The binder covered a patch of strands and adjoining loops on a minor capsid protein from Heyndrickxia, possibly a single domain of it. The strands mixed hydrophobic side chains with charged ones, and one loop offered two phenylalanines. All structures and binding outcomes here were computed predictions, not assay measurements.

Target sequence: MMPHTVQLQSYSGSSRYGESYADPVTITHVRVVPKSQLKTQLTFGFNAETIDFASMLFIDVSTSKQITDGAEQDLKIVPKEKDKVIFKGKEYVIQSADELLAGDKVHHYECGLNGV

Starting nanobody, numbered sequentially along the chain: QVQLQESGGGLVQAGGSLRLSCAASGTISYISAMGWYRQAPGKERELVAGITSRGTTNYADSVKSRFTISRDNAKNTVYLQMNSLKPEDTAVYYCAAAEFRFGEPDYWGQGTQVTVSS

Computed backbone of the complex, before any changes:
């Protein structure tokens, strides 16, 4: 079940004035497992103490969609380390972005998030 | 369809060691985590240990420091090294695997008996 919506801002660089990010892209039909629910919702009981993250984000290439010109389109954005994720008004940084493959194509992403 | 095959169970004296193996076979799947559960007679199944494709591990408190889970990604095989075994570790041990690291495991083995005698 992928009931959540996030905004993803791709990391574009660093300077002495801070980090730079692309404009937000809304991604629908994702799953966010927040810190308070990690122990109960992750398989095998993983939580922040065992996985180095405060929250997890799951994006399924076939189910998750991105919003382009006000409409859902097939997912094209690729979540990467250092990207910013906004969920329910809170900002996170992707600390890891694991790709799980079906043949030569990505089936889904599993991302570890930490708060800013 | 992914199939999980456990091996390495058996009878061992308290204080002894066993190494369980679980090999995944069948049509390839995108397994992000594998691990072990156990169930003793008359009790509910309980988590023993899990490992992600990146190597992150988790252990039940009752086995922490005595058991070690490891993974050979090239062989899609996980291992459970069980040291300092106690009679309360007696159970059927089940290998499990998950495509996503949320929810219940998608695939389960048939189980292997571990019996620890005093």
């Amino acid at each position: 079940m992928m009931p959540h919506t996030v905004q993803l801002q791709s990391y574009s660089g660093s300077s002495r004035y801070g980090e730079s990010y692309a404009d937000p892209v809304t991604i629908t039909h994702v799953r966010v497992v927040p810190k308070s629910q990690l122990k109960t919702q992750l398989t095998f009981g993983f939580n922040a103490e065992t996985i180095d993250f405060a929250s997890m984000l799951f994006i399924d290439v076939s189910t998750s969609k991105q919003i382009t010109d006000g409409a859902e389109q097939d997912l094209k954005i690729v979540p990467k380390e250092k990207d910013k994720v906004i969920f329910k008004g809170k900002e996170y940084v992707i600390q890891s972005a694991d790709e799980l493959l079906a043949g030569d194509k990505v089936h889904h992403y599993e991302c570890g998030l930490n708060g800013v | 369809q992914v199939q999980l095959q456990e091996s390495g169970g058996g009878l061992v004296q308290a204080g002894g060691s066993l190494r369980l193996s679980c090999a995944a076979s069948g049509t390839i799947s995108y397994i992000s985590a594998m691990g072990w559960y156990r169930q003793a007679p008359g009790k509910e199944r309980e988590l023993v240990a899990g490992i992600t494709s990146r190597g992150t591990t988790n252990y039940a408190d009752s086995v922490k420091s005595r058991f070690t889970i490891s993974r050979d990604n090239a062989k899609n095989t996980v291992y459970l090294q069980m040291n300092s075994l106690k009679p309360e570790d007696t159970a059927v041990y089940y290998c499990a695997a998950a495509e996503f690291r949320f929810g219940e495991p998608d695939y389960w083995g048939q189980g292997t008996q571990v019996t620890v005698s005093s």

The nanobody's Ala33, Tyr37, Leu47, Ala96 and Pro105 surrounded target Phe44. CDR2 lay against target Phe46, CDR1 against target Leu100, and CDR3 ran across the strands to bond with the target backbone at Gln41 and Thr43.

The first mutant, with leucine in place of Arg54 in CDR2 and valine in place of Phe100 in CDR3, was predicted to impair binding. Arg54 had formed a salt bridge with target Asp98, and Phe100 had rested against target Met2, Asp60, His107 and His108. The mutant could not be placed reliably, and losing either the charge or the ring might have been responsible.

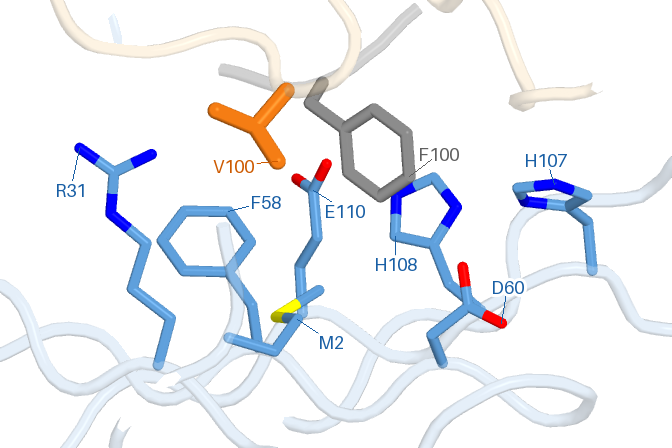
Valine (orange) in place of binder Phe100 (gray), with target residues in blue, including Met2, Asp60, His107 and His108. In every panel, a dashed line is a polar contact in that particular model; the text follows the consensus of the predictions, so the two can differ.

With valine in place of Tyr30 in CDR1 and tyrosine in place of Thr56 in CDR2, predicted binding was greatly improved. Val30 kept the contacts with target Leu100 and His107 and exchanged Ala102 for His108. Tyr56, like the threonine, only grazed the target around Phe46 and Thr50. These modest differences did not explain the gain or show which mutation supplied it. Both entered the running best.

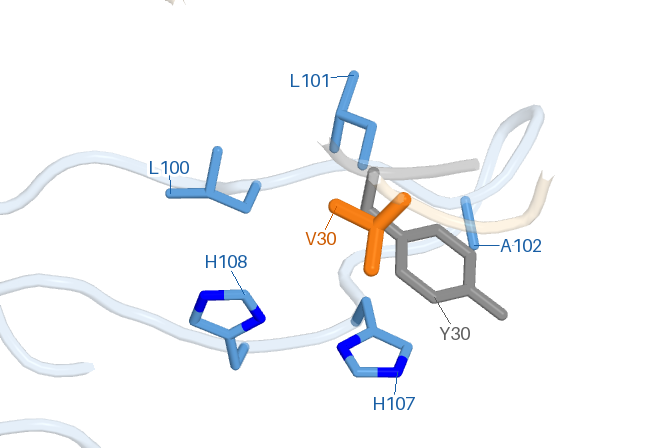
Valine in place of binder Tyr30, beside target Leu100, Ala102, His107 and His108.

Methionine in place of Gly35 in CDR1, together with aspartate in place of Phe102 in CDR3, was predicted to impair binding severely. Phe102 had touched target Met2, Arg31 and Phe58; aspartate formed a salt bridge with Arg31 but lost Met2. The nanobody also shifted, and its Ala33 and Tyr37 left target Phe44, perhaps because methionine needed room where glycine had skimmed that ring.

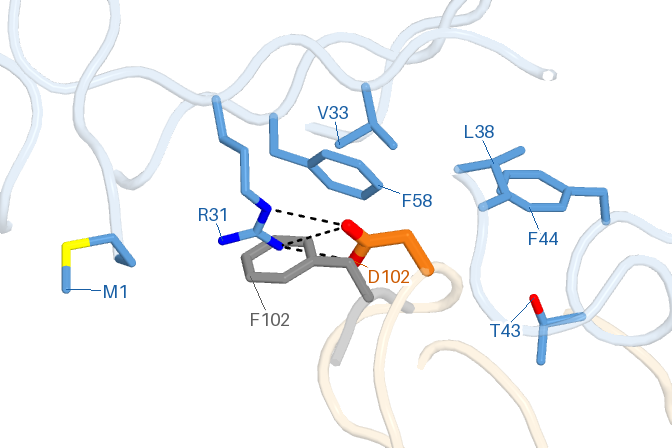
Aspartate in place of binder Phe102, near target Arg31, Phe44 and Phe58.

Arginine in place of Asn58 in CDR2 and lysine in place of Phe102 sharply reduced predicted binding. Asn58 had hydrogen-bonded to the backbone of target Phe44 and Gly45, a job suited to a short amide. No dependable pose emerged, but lysine would plausibly be unwelcome beside the positive charge of target Arg31.

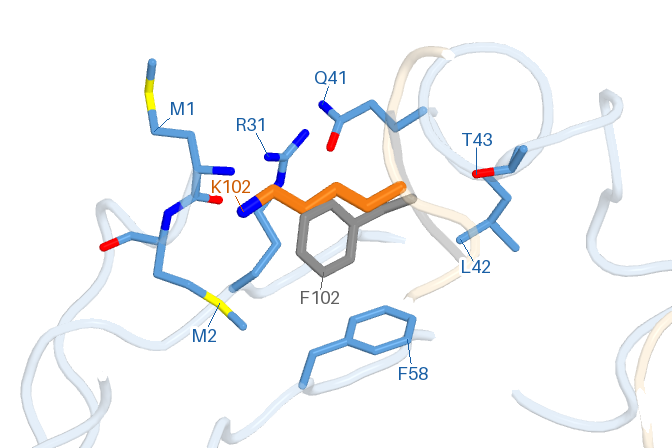
Lysine in place of binder Phe102, laid onto the earlier pose near target Met2, Arg31 and Phe58.

A CDR3 mutant with asparagine in place of Ala97 and proline in place of Arg101 was predicted to impair binding greatly. Position 97 stayed at the margin of target Phe44. Proline retained contact with target Thr43 and Phe58 but gave up the salt bridge to Glu110, with no new partner of its own to compensate.

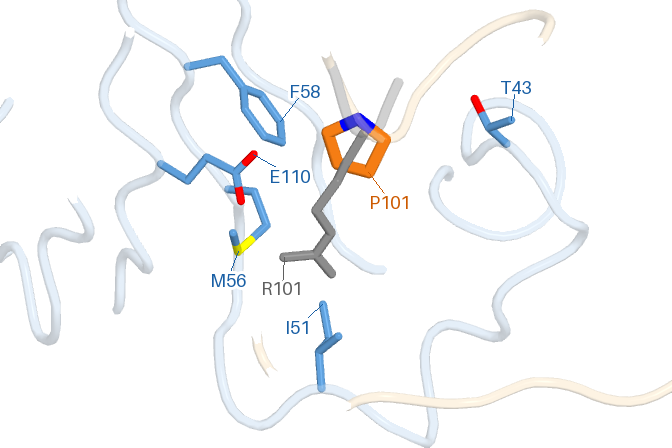
Proline in place of binder Arg101, with target Thr43, Phe58 and Glu110.

Phenylalanine in place of Val30 and alanine in place of Gly103 in CDR3 left predicted binding much reduced. Val30 had fitted against target Leu100, His107 and His108, while the glycine backbone had bonded to target Gln41 and Thr43. Added bulk could have disturbed either site, though the structure was too uncertain to tell.

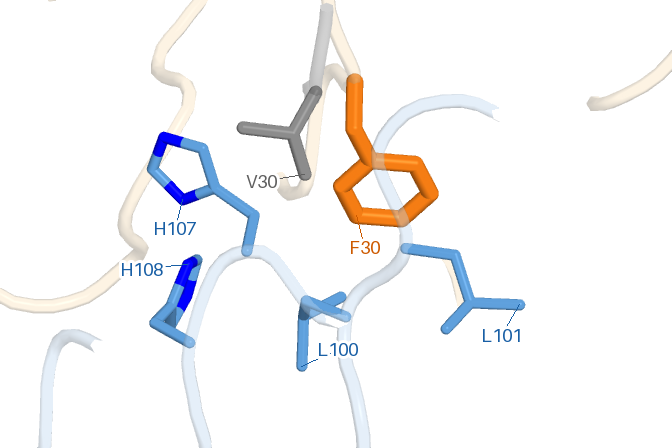
Phenylalanine in place of binder Val30, laid onto the earlier pose near target Leu100, His107 and His108.

Alanine in place of Ile51 in CDR2, paired with serine in place of Phe100, was predicted to impair binding heavily. Ile51 had only brushed target Phe46, although it may have supported the nanobody's fold. A small polar serine could hardly replace the ring between target Met2, His107 and His108, but there was no trustworthy pose to confirm this.

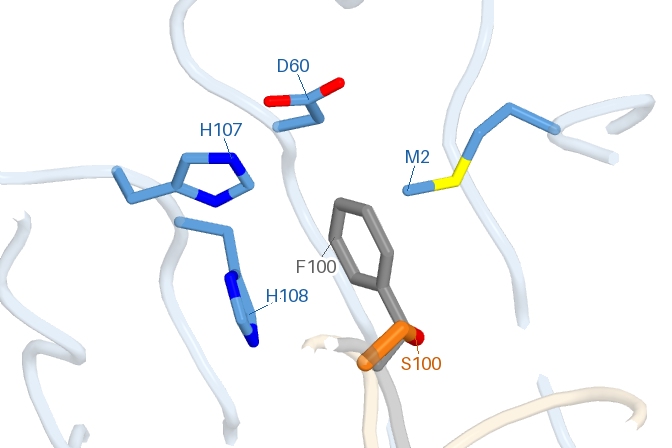
Serine in place of binder Phe100, laid onto the earlier pose near target Met2, Asp60, His107 and His108.

With threonine back in place of Tyr56 and glycine in place of Arg101, predicted binding was greatly reduced. The complex was poorly defined. Glycine removed the side chain that had reached target Phe58 and Glu110, and the reversion undid part of the earlier successful pair, so either could have contributed.

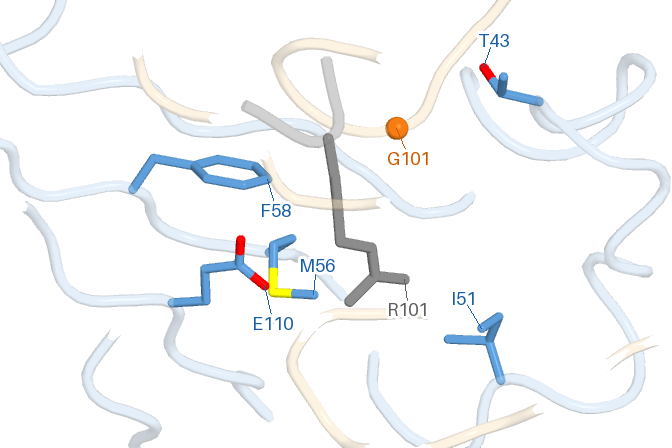
Glycine in place of binder Arg101, near target Thr43, Phe58 and Glu110.

The single mutation of phenylalanine in place of Thr52 in CDR2 was predicted to impair binding severely. Threonine had sat directly against target Phe46. The mutant found no convincing orientation, suggesting that there was too little space for a second ring.

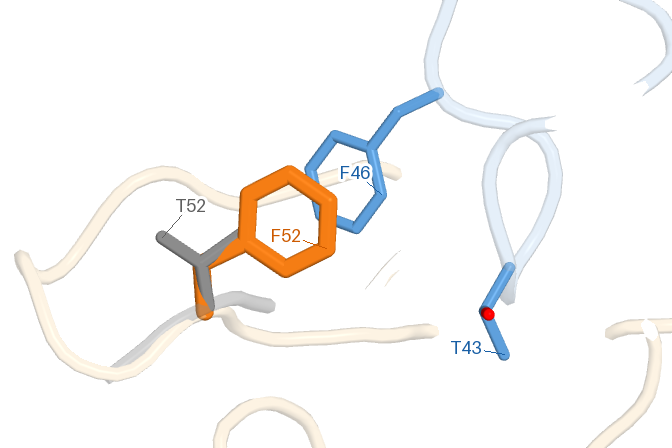
Phenylalanine in place of binder Thr52, beside target Thr43 and Phe46.

Leucine in place of Arg101, also on its own, was predicted to improve binding greatly. The salt bridge to target Glu110 disappeared, but leucine kept the Thr43 backbone bond and the Phe58 contact, added target Phe46 and Met56, and bonded to Glu110 through its backbone. Filling this hydrophobic pocket was apparently worth more than the charge pair. Elsewhere, binder Tyr56 settled against target Asp52 and Phe53. This became the running best.

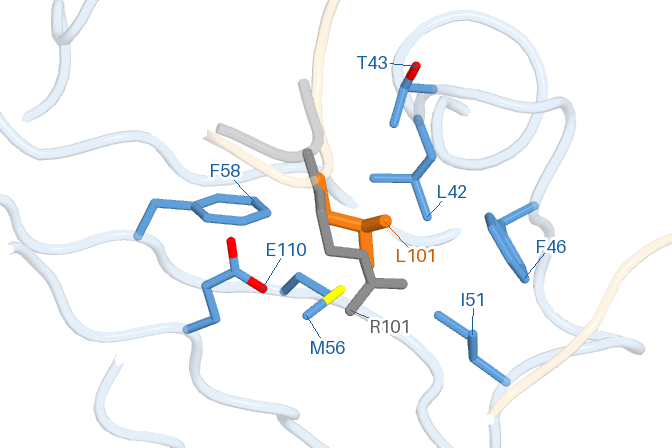
Leucine in place of binder Arg101, among target Phe46, Met56, Phe58 and Glu110.

Asparagine in place of Gly35 and serine in place of Gly103 strongly reduced predicted binding. These glycines had lain near target Phe44 and Gln41, respectively. The mutant's placement was unreliable; one or both sites may have needed glycine's small size or backbone freedom.

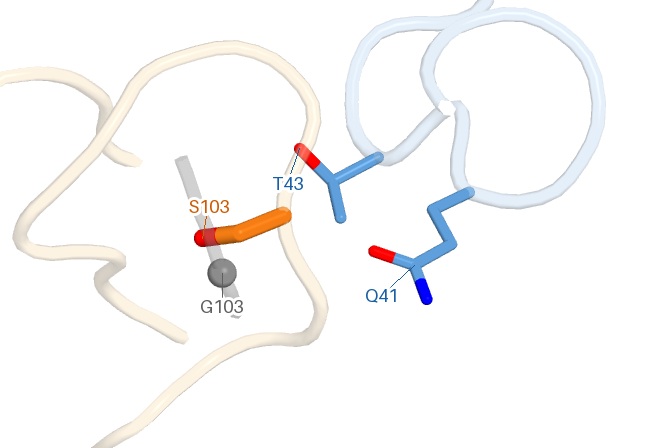
Serine in place of binder Gly103, near target Gln41 and Thr43.

In CDR1, phenylalanine in place of Ser29 and valine in place of Ala33 were predicted to improve binding. Phe29 remained peripheral, near target Ala102. Val33 met target Phe44 as alanine had, possibly more snugly with its two extra methyl groups, though neither mutation was tested alone. Binder Leu101 also gained target Leu42, while two contacts with target Thr43 lapsed. Both mutations were carried forward.

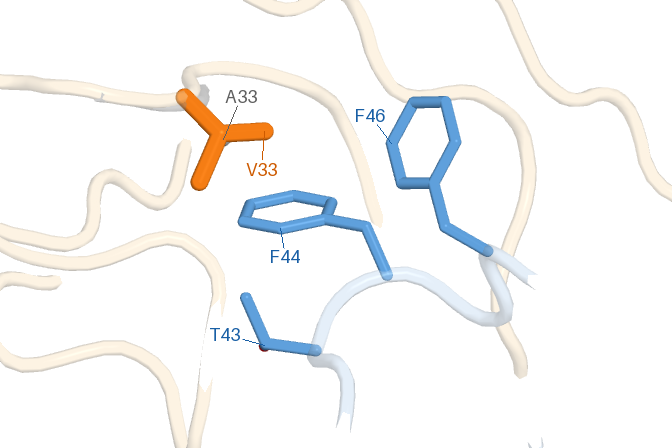
Valine in place of binder Ala33, beside target Thr43, Phe44 and Phe46.

For leucine in place of Ser32 in CDR1 and tyrosine in place of Leu101, predicted binding was much reduced. Leucine could not supply the serine hydroxyl's likely hydrogen bond to target Glu110, and tyrosine may have overfilled the pocket by target Met56 and Phe58. Without a credible pose, both explanations remained conjecture.

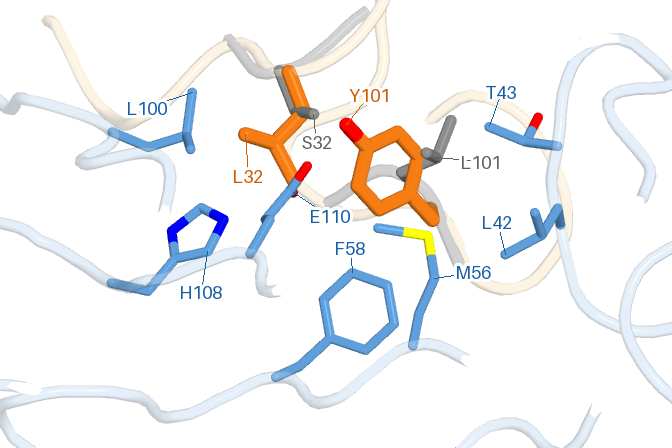
Tyrosine in place of binder Leu101 and leucine in place of Ser32, laid onto the earlier pose near target Met56, Phe58, Leu100 and Glu110.

Asparagine in place of Glu104 in CDR3 left predicted binding essentially unchanged. Both residues made only glancing contact with target Thr43, so the charge seemed unimportant. The running best kept glutamate.

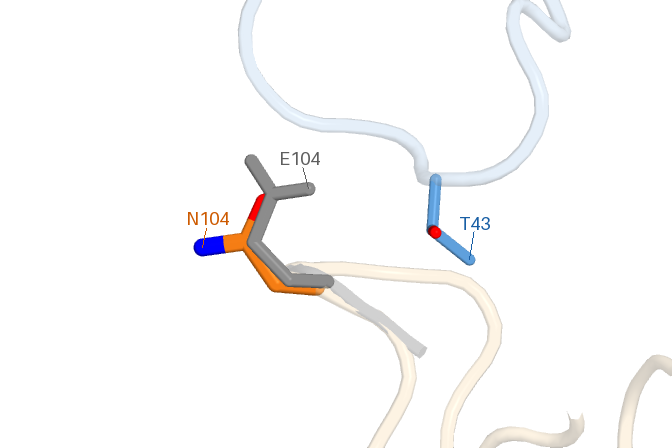
Asparagine in place of binder Glu104, near target Thr43.

Serine in place of Ile28 in CDR1 and isoleucine in place of Leu101 were predicted to impair binding greatly. Serine largely lost the contact with target Ala102. Isoleucine still reached target Phe46 and Phe58 but missed Leu42 and Met56, suggesting that branching mattered as well as hydrophobicity, although the two mutations could not be separated.

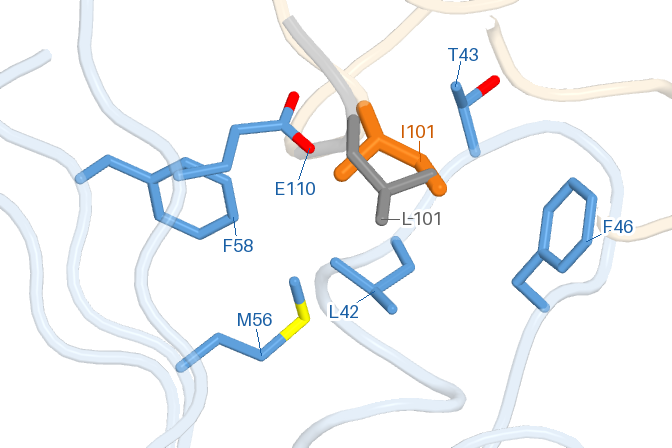
Isoleucine in place of binder Leu101, among target Leu42, Phe46, Met56 and Phe58.

With isoleucine in place of Thr57 in CDR2, predicted binding stayed about the same. Neither side chain did more than skim target Phe46 and Thr50, presumably leaving little hydrophobic surface to bury. The mutation was not kept.

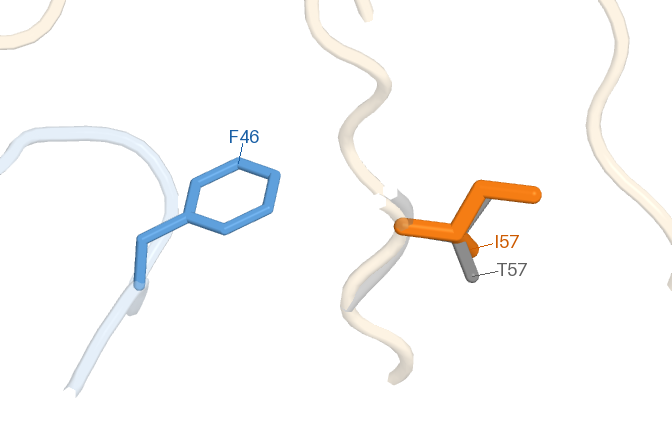
Isoleucine in place of binder Thr57, near target Phe46.

Valine in place of Ile51 and aspartate in place of Gly103 sharply reduced predicted binding. Position 51 remained marginal to target Phe46. Asp103 bonded to target Thr43 instead of the Gln41 backbone, and binder Leu101 lost its bond to target Glu110, which hinted at a distorted CDR3.

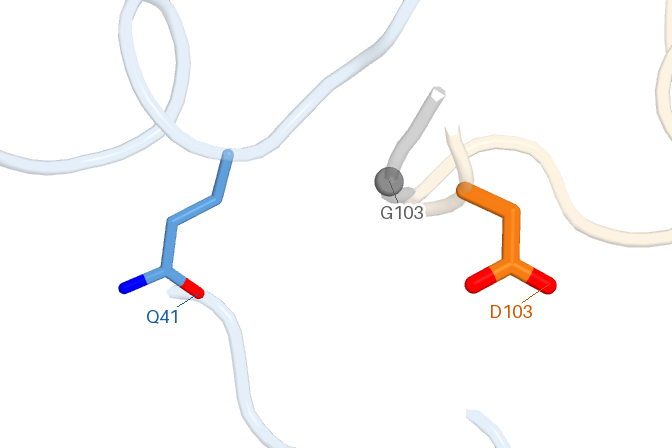
Aspartate in place of binder Gly103, beside target Gln41.

Arginine in place of Thr57 and glutamate in place of Phe102 were predicted to impair binding severely. No reliable complex resulted. Since Thr57 had been peripheral, losing the ring against target Met2, Arg31 and Phe58 seemed the likelier cause, though arginine was not ruled out.

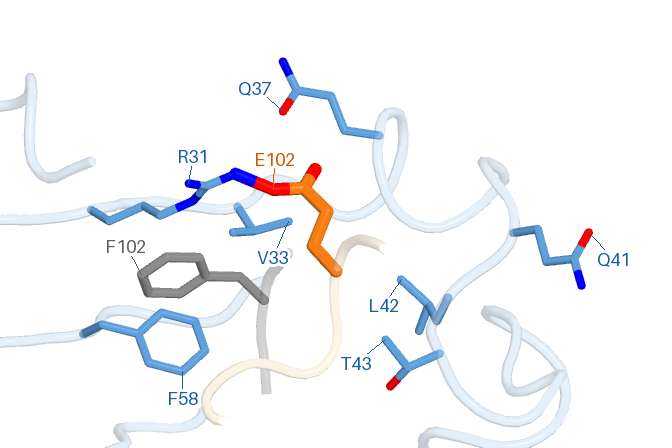
Glutamate in place of binder Phe102, near target Arg31, Thr43 and Phe58.

The best design overall carried five mutations, to Phe29, Val30, Val33, Tyr56 and Leu101. Its predicted binding was greatly improved over the start, and its interface was modelled with confidence.

Final sequence: QVQLQESGGGLVQAGGSLRLSCAASGTIFVISVMGWYRQAPGKERELVAGITSRGYTNYADSVKSRFTISRDNAKNTVYLQMNSLKPEDTAVYYCAAAEFLFGEPDYWGQGTQVTVSS

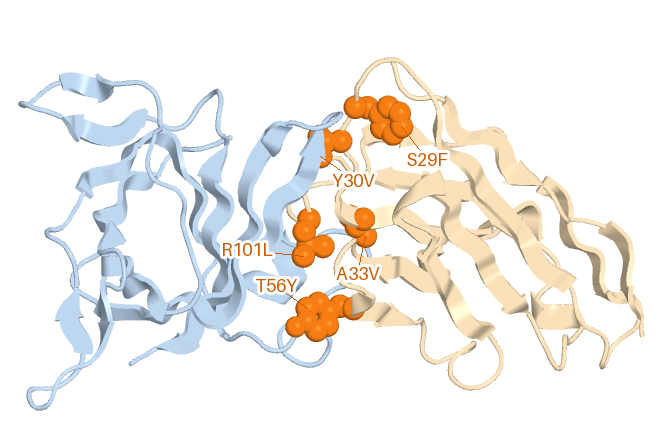
The whole final complex, with the target pale blue, the binder pale orange and the side chains that differ from the start as orange spheres.

The predictions favored a hydrophobic CDR3: leucine at 101 against target Leu42, Phe46, Met56 and Phe58, flanked by Phe100 and Phe102 and followed by Gly103 bonding to the target backbone. The preferred binder enclosed target Phe44 with Val33, Tyr37, Leu47, Ala96 and Pro105, and set Val30 against target Leu100 and Tyr56 against target Ile51, Asp52 and Phe53. It kept polar links from Ser32, Arg54 and Asn58 to target Glu110, Asp98 and the loop backbone, respectively, while positions 57 and 104 each tolerated a substitution.

The clearest thing to avoid was a bulky ring at binder position 52. On the weaker evidence of paired mutations, the predictions also disfavored small residues at 100, charges at 102, side chains at Gly35 or Gly103, and proline, glycine, tyrosine or isoleucine at 101.